The target is a death domain-containing protein from Percomorphaceae, possibly a single domain of it.

Target sequence: MSTDVPAVPPRPNGDDCRLPDSVLQNVPSDRELSRLASRLGAEWEMVLLDLGVSAEALYRCRSDHSLNTQAAALASLVLWRRSEGRKATLGRLLRSLEAAGVHPSVLEDAVMC

Starting binder: SSEEEAEELEEARRDLRSAFRPLLAEAPSLSPSERRRRARRILEEFMERYGRRNPGVAFAAMLDVLFELYSNAGDDDDAADFISFAIDLQ

Predicted structure:
């Protein structure tokens, strides 16, 4: 059997994050996390689980039927950054956002504006 | 019931907002460390009062009010610090 497919088919999105690699190595600031939390919709739980926040911790940040999903998302992001320290980079966050189907512009807007 | 929890949550939010009102009024004249000390004391006392009754409601109220008072207002350093502290109180 010959291997006639040299590479994985390209993904349909553009992979066109505008943030430079040097920025992607930074840990997100408080402002950037707050702005991101305000822009995340239903995907926020999936994003945080992919980042490695445990389901138990996520449940505590949500706190039984809280109606403010943006506050829960911010609390979970703050917890993630605190627990990962220097490893909690924008690049790591971008990968989990993309895995959850969140367009890179969501993070770009939180960082650049 | 879920109706009772909703009423408890609204009461808890209202009380916590009221506890923060004097701090917010004084904040422009306080150092960052003094603002943080005062805010943390407010959260500790709130958790002592409400946390034994329903710790889930108390935590939800802290997140909602801190986001409202600090994150929405653009005080992002304080928002992150106080929310981190609220997580520790739980």
């Amino acid at each position: 059997m010959s291997t006639d497919v040299p590479a994985v088919p390209p993904r349909p999105n553009g992979d066109d994050c505008r943030l430079p690699d040097s920025v992607l190595q930074n840990v997100p600031s408080d402002r950037e996390l707050s702005r991101l939390a305000s822009r995340l919709g239903a995907e926020w739980e999936m994003v945080l689980l992919d980042l490695g926040v445990s389901a138990e911790a996520l449940y505590r940040c949500r706190s039984d039927h809280s109606l403010n999903t943006q506050a829960a998302a911010l609390a979970s992001l703050v917890l993630w950054r605190r627990s990962e320290g220097r490893k909690a980079t924008l690049g790591r966050l971008l990968r989990s956002l993309e895995a959850a189907g969140v367009h890179p512009s969501v993070l770009e807007d939180a960082v650049m504006c | 019931s879920s109706e009772e929890e909703a009423e408890e949550l609204e009461e808890a939010r209202r009380d916590l907002r009221s506890a923060f009102r004097p701090l917010l009024a004084e904040a422009p004249s306080l150092s960052p460390s003094e603002r943080r000390r005062r805010a943390r004391r407010i959260l500790e006392e709130f958790m002592e009062r409400y946390g034994r009754r329903n710790p889930g409601v108390a935590f939800a109220a802290m997140l909602d009010v801190l986001f409202e008072l600090y994150s929405n207002a653009g005080d992002d350093d304080d928002a992150a610090d106080f929310i981190s502290f609220a997580i520790d109180l739980q």

All structures here were predicted, and every judgment of binding rests on computed interface scores, not on measurement.

## Design 1

D81→E + D88→S was predicted to bind worse than the starting baseline, and could not be placed reliably on the target. Binder D81 had made no consistent contact, whereas D88 had formed a salt bridge with target R82. Serine carries no charge, making that pairing the likelier loss.

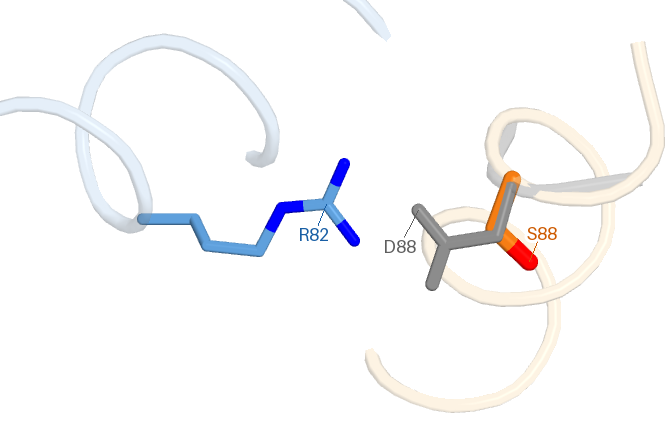
D88→S near target R82, overlaid on the baseline pose, with the old side chain gray, the new one orange and target residues blue. Each close-up shows one of several predicted models, with close polar atoms joined by dashes; the text goes by what most predictions agree on, which may be fewer bonds.

## Design 2

With L63→W + D77→R + S84→V, predicted affinity decreased and the pose became uncertain. Arginine removed a like-charge pairing with target D30, but tryptophan may have crowded target C61 and A75, where leucine had rested. Valine also lacked the hydroxyl that binder S84 had offered to target R82.

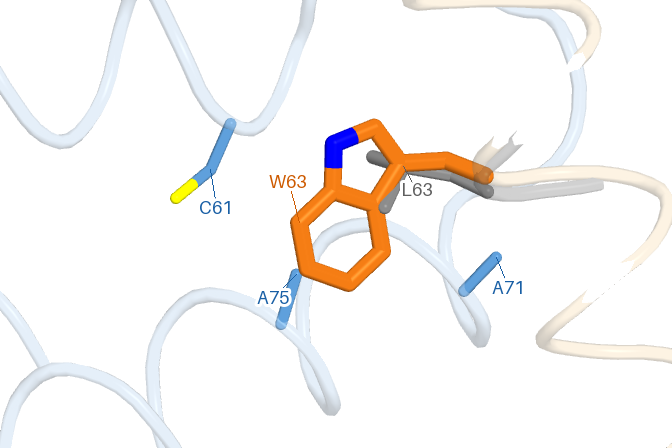
L63→W by target C61, A71 and A75, overlaid on the baseline pose.

## Design 3

L63→I + I87→L was inferior by the score. The binder's L63 had lain against target C61 and A75, and its I87 against A75 and L79. Both substitutions preserved size and hydrophobicity, yet no dependable complex emerged, suggesting sensitivity to branching at one site or both.

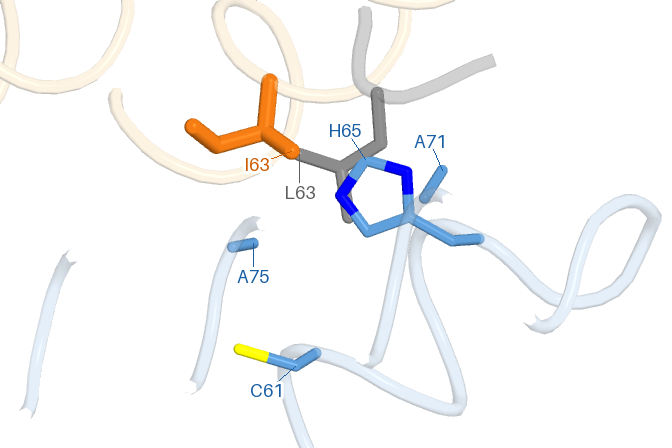
L63→I near target C61, A71 and A75.

## Design 4

D77→Y + I87→L came out behind in the prediction, without a settled binding mode. Removing the acid near target D30 was again insufficient. I87→L was shared with design 3, which hinted that target A75 and L79 suited isoleucine better.

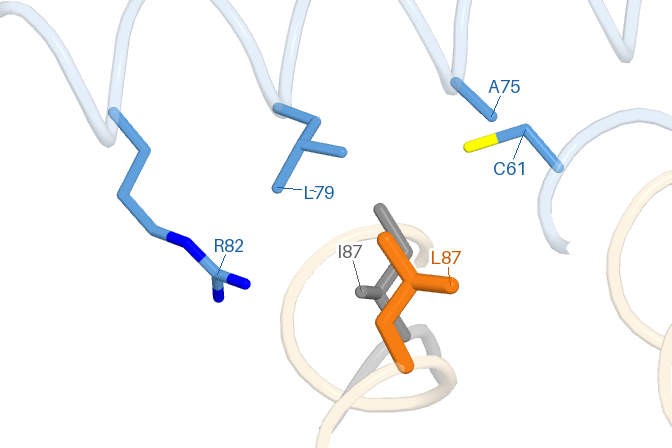
I87→L by target A75, L79 and R82, overlaid on the baseline pose.

## Design 5

The prediction put G56→S + L63→F + A80→H behind the baseline. Binder G56 had only grazed target S63, but L63 and A80 had sat against target C61/A75 and D30, respectively. Rings may have been too bulky there, though the placement was too doubtful to tell.

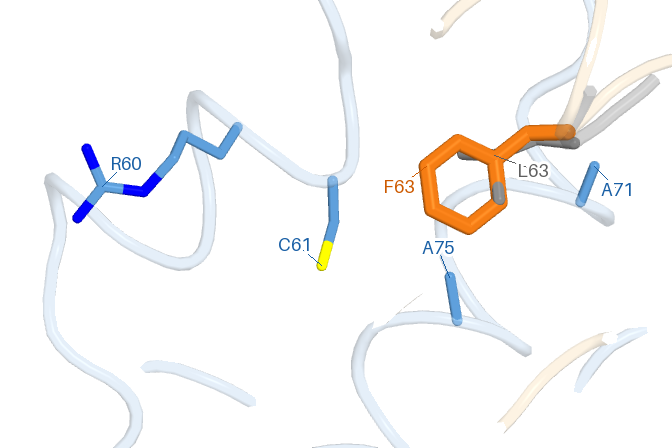
L63→F by target C61, A71 and A75, overlaid on the baseline pose.

## Design 6

G56→Y + F67→H + A80→D was predicted to bind worse, with no trustworthy pose. Histidine offered less nonpolar surface to target Q70, A71 and L74 than phenylalanine had. Aspartate at binder position 80 may also have been repelled by target D30.

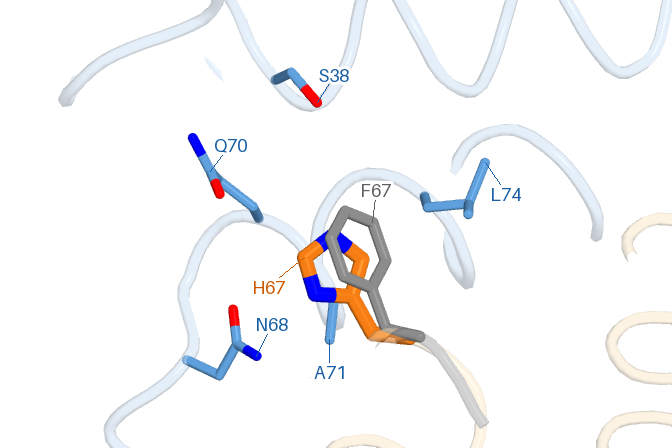
F67→H near target Q70, A71 and L74, overlaid on the baseline pose.

## Design 7

Predicted affinity decreased with F67→M + A80→G + D88→M, and the binder's position was unresolved. It gave up the ring against target L74, the methyl against D30 and the charge facing R82. Any of these could have mattered, as could glycine's tendency to loosen helices.

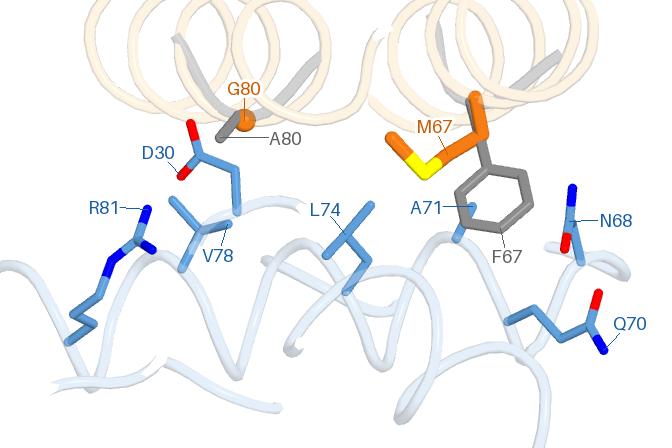
F67→M + A80→G near target L74 and D30, overlaid on the baseline pose.

## Design 8

By the score, F67→W + A80→S + Q90→E was inferior. Tryptophan may have overfilled the space by target Q70, A71 and L74, while serine made the contact with D30 more polar. Glutamate could in principle have paired with target R60, which binder Q90 had touched, but no credible complex showed this.

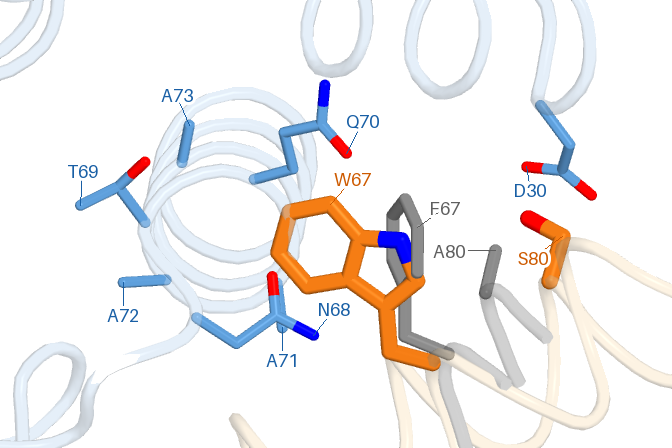
F67→W + A80→S near target Q70, A71 and D30, overlaid on the baseline pose.

## Design 9

E5→Q + D64→H + F67→Y came out behind in the prediction and docked ambiguously. Binder E5 had merely brushed target H65, whereas D64 had hydrogen-bonded to target S66, a bond histidine might not reproduce. Tyrosine kept the ring that had rested on target Q70, A71 and L74.

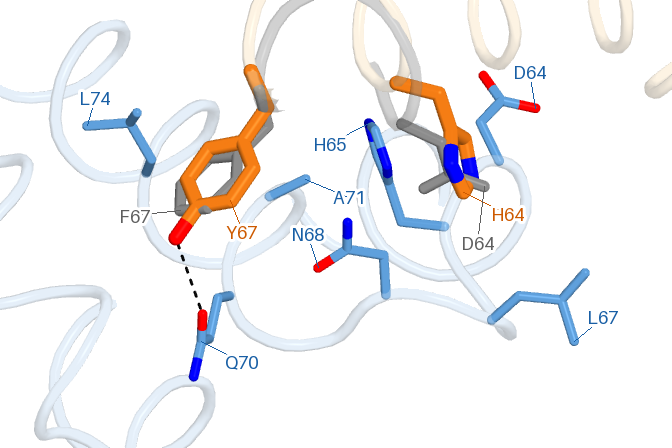
F67→Y + D64→H near target H65, N68, Q70 and L74.

## Design 10

D64→E + F67→Y + D81→E was superior by the score and became the baseline. Binder Y67 retained the packing on target Q70, A71 and L74 and added a hydrogen bond to Q70, a plausible source of the gain. The binder's E64 traded the S66 bond for glancing contacts, its E81 skimmed target D30, and its I87 lost touch with target A75.

Tyrosine had also been in design 9, so its value apparently depended on the accompanying substitutions, perhaps on keeping an acid at position 64.

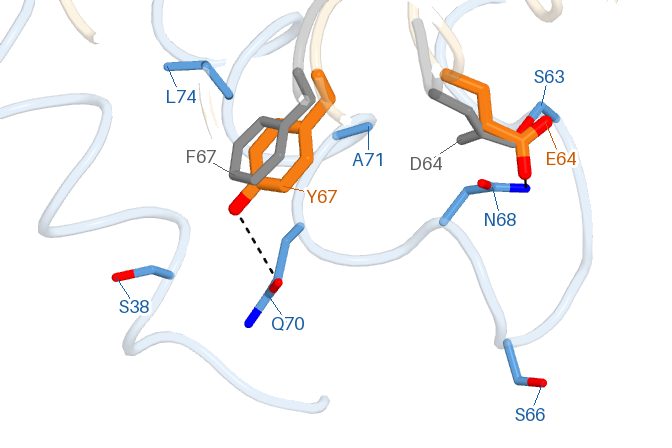
F67→Y + D64→E near target S66, Q70, A71 and L74.

## Design 11

I87→V + Q90→L was predicted to bind far worse than the new baseline, leaving the pose in doubt. Binder I87 had packed against target V78 and L79, which the shorter valine might not reach. Leucine could not replace the side-chain hydrogen bonding of Q90, which had bonded to target R60.

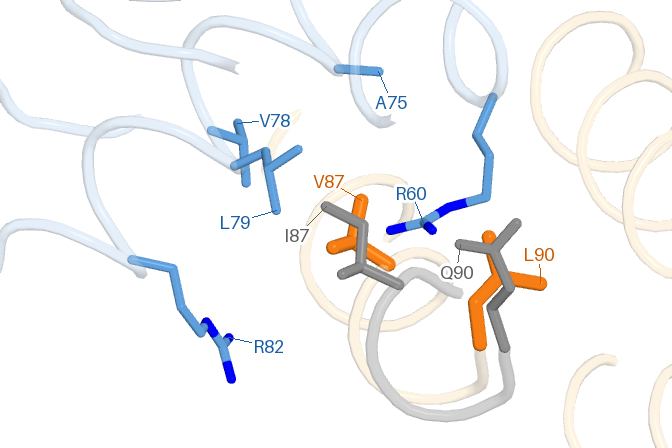
I87→V + Q90→L near target V78, L79 and R60.

## Design 12

Predicted affinity decreased sharply with A60→G + A80→L + D88→N, and no reliable arrangement was found. Binder A60 had hardly met target S63, though glycine could have weakened its helix. Leucine added bulk beside target D30, and asparagine kept aspartate's shape without the charge that paired with R82.

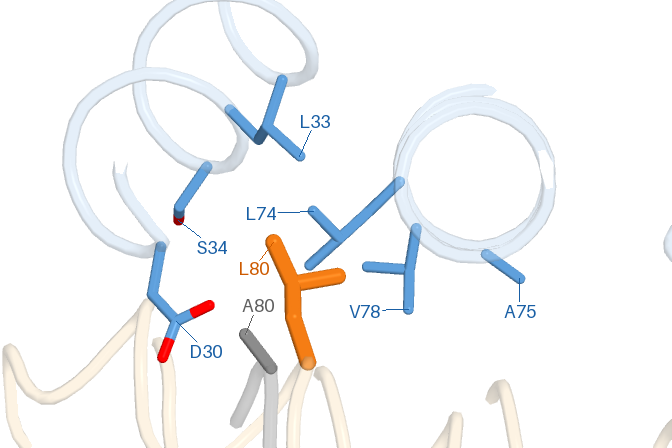
A80→L near target D30, S34 and L74, overlaid on the baseline pose.

## Design 13

G56→R + D76→E + D77→E came out far ahead in the prediction and was carried forward. Where glycine had made no lasting contact, binder R56 lay against target Y59 and hydrogen-bonded to the backbone of R62. The longer E76 formed a salt bridge with target R31 and extended its packing to R35, while still bonding to S34, now through backbone.

Binder E77 only grazed target D30 and R31, without the earlier like-charge pairing, and I87 regained target A75. Longer reach probably helped, but no substitution could be credited alone.

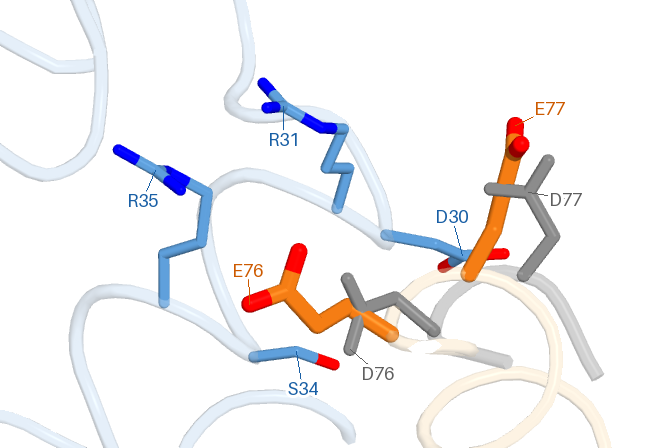
D76→E + D77→E near target D30, R31, S34 and R35.

## Design 14

E76→V + E81→Q + Q90→W was markedly inferior by the score, with an indeterminate pose. Binder E81 and Q90 had been only marginal contacts of target D30 and R60. Suspicion therefore fell on valine, a poor helix former that could not pair with target R31.

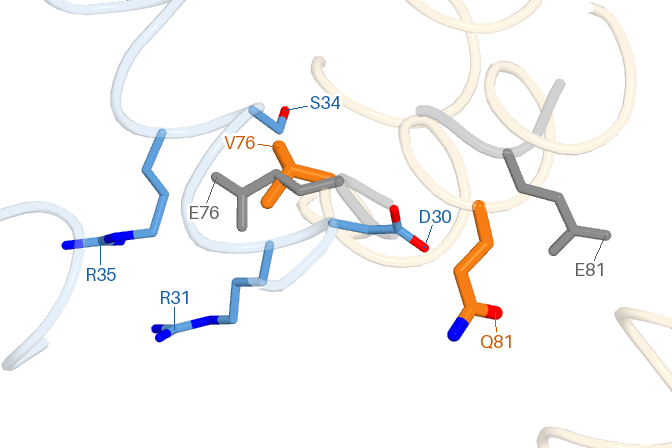
E76→V + E81→Q near target D30, R31, S34 and R35.

## Design 15

The prediction left E64→P + A80→I far behind, without a convincing complex. In this baseline, binder E64 packed against and hydrogen-bonded to target S66. Proline would have removed that bond and perhaps kinked helix 3, while isoleucine may have crowded target D30.

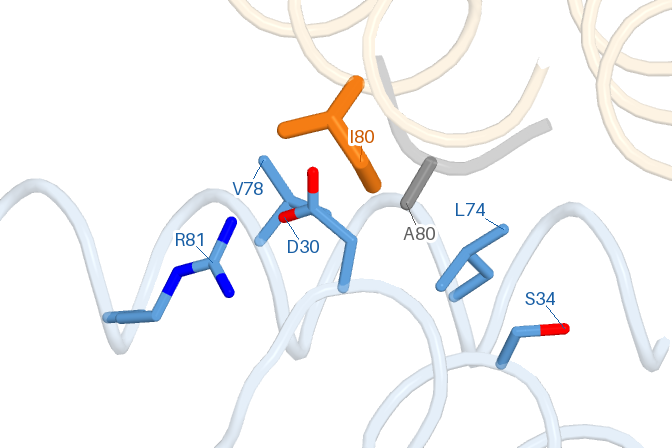
A80→I near target D30, L74 and V78.

## Design 16

R56→L + A80→K + E81→Y was predicted to bind much worse, and its placement was unreliable. Leucine could not donate arginine's hydrogen bond to the backbone of target R62. Lysine offered a complementary charge to target D30, but any benefit was not enough in this combination.

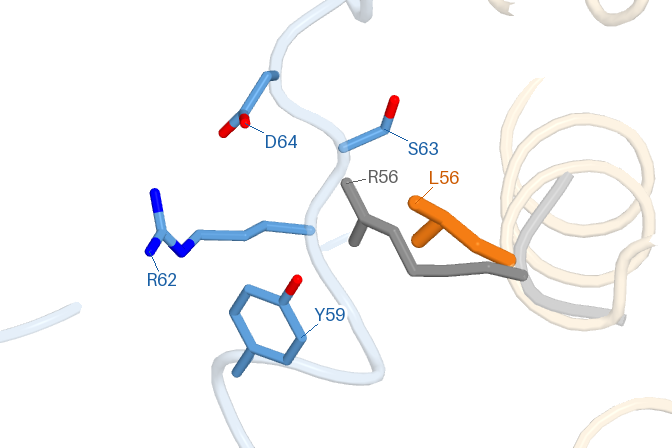
R56→L near target Y59 and R62, overlaid on the baseline pose.

## Design 17

With F20→L + L63→I, predicted affinity increased, and this became the baseline. Binder I63 kept target C61 and A75 and also reached A71. Position 20 had no persistent target contact before or after, so any effect was presumably indirect. Elsewhere, binder I87 gained packing on target R82 and lost A75, and binder L9 left target H65.

L63→I had also been in design 3, so I87→L or the earlier background may explain that result.

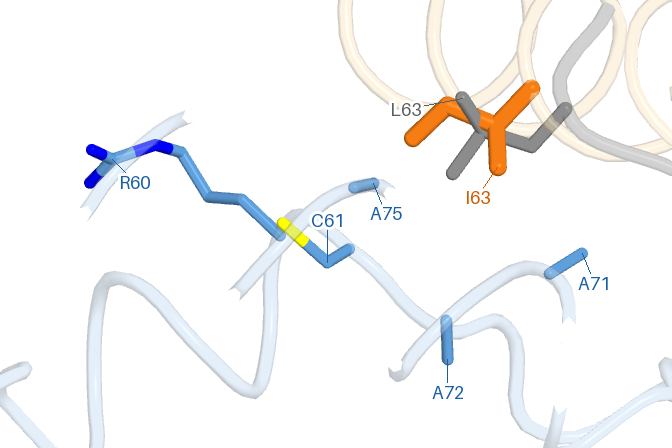
L63→I near target C61, A71 and A75.

## Design 18

E64→R + E77→H + A80→Q came out far behind in the prediction, with no well-defined pose. It reversed the charge of the residue bonded to target S66, removed an acid now resting on target R31, and enlarged the side chain against D30. Their separate effects could not be distinguished.

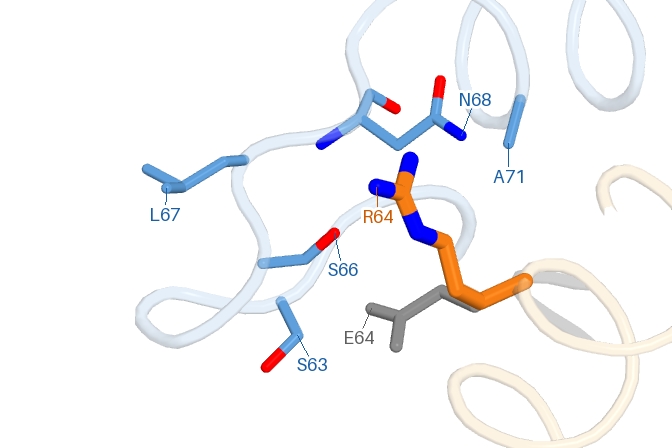
E64→R near target S63, S66 and N68, overlaid on the baseline pose.

## Design 19

Predicted affinity decreased steeply for Y67→M + E76→M, which could not be positioned with confidence. Methionine lacked the ring and hydroxyl with which binder Y67 had engaged target N68, Q70, A71 and L74. Binder E76 by then held only a backbone hydrogen bond with target S34, making tyrosine the more evident loss.

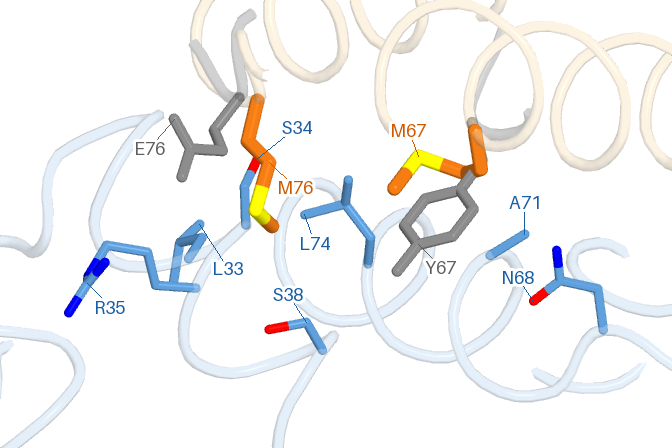
Y67→M + E76→M near target S34, A71 and L74, overlaid on the baseline pose.

## The resulting binder

Design 17 was the best overall, with a confidently modelled interface and far better predicted binding than the start. It carried F20→L + G56→R + L63→I + D64→E + F67→Y + D76→E + D77→E + D81→E.

Final binder: SSEEEAEELEEARRDLRSALRPLLAEAPSLSPSERRRRARRILEEFMERYGRRNPRVAFAAMIEVLYELYSNAGDEEDAAEFISFAIDLQ

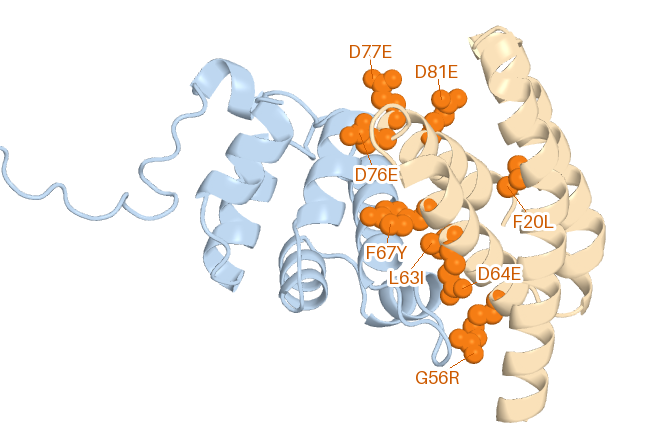
The final complex, with the target pale blue, the binder pale orange and substituted side chains as orange spheres.

## What the target wants

The predictions favored a hydrophobic center on binder helices 3 and 4. F59 covered target R60 and C61, I63 met C61, A71 and A75, I83 met L74 and A75, and I87 met V78, L79 and R82. Position 67 did best as tyrosine, packing on target A71 and L74 while hydrogen-bonding to Q70.

Around that center, they favored arginine at binder position 56 against target Y59, glutamate at 64 for target S66, and serine at 84 with aspartate at 88 for target R82. Glutamates at 76 and 77 suited the region around target R31 and S34, although the R31 salt bridge did not persist into the final model.

The predictions argued against replacing binder A80 beside target D30, since every design that did so fell behind, whether its residue was smaller, larger or charged. The same held for aromatics at binder position 63, nonaromatics at 67, leucine or valine at 87, and neutral residues at 88. Every substitution was tested alongside others, so these preferences remain inferences from combinations.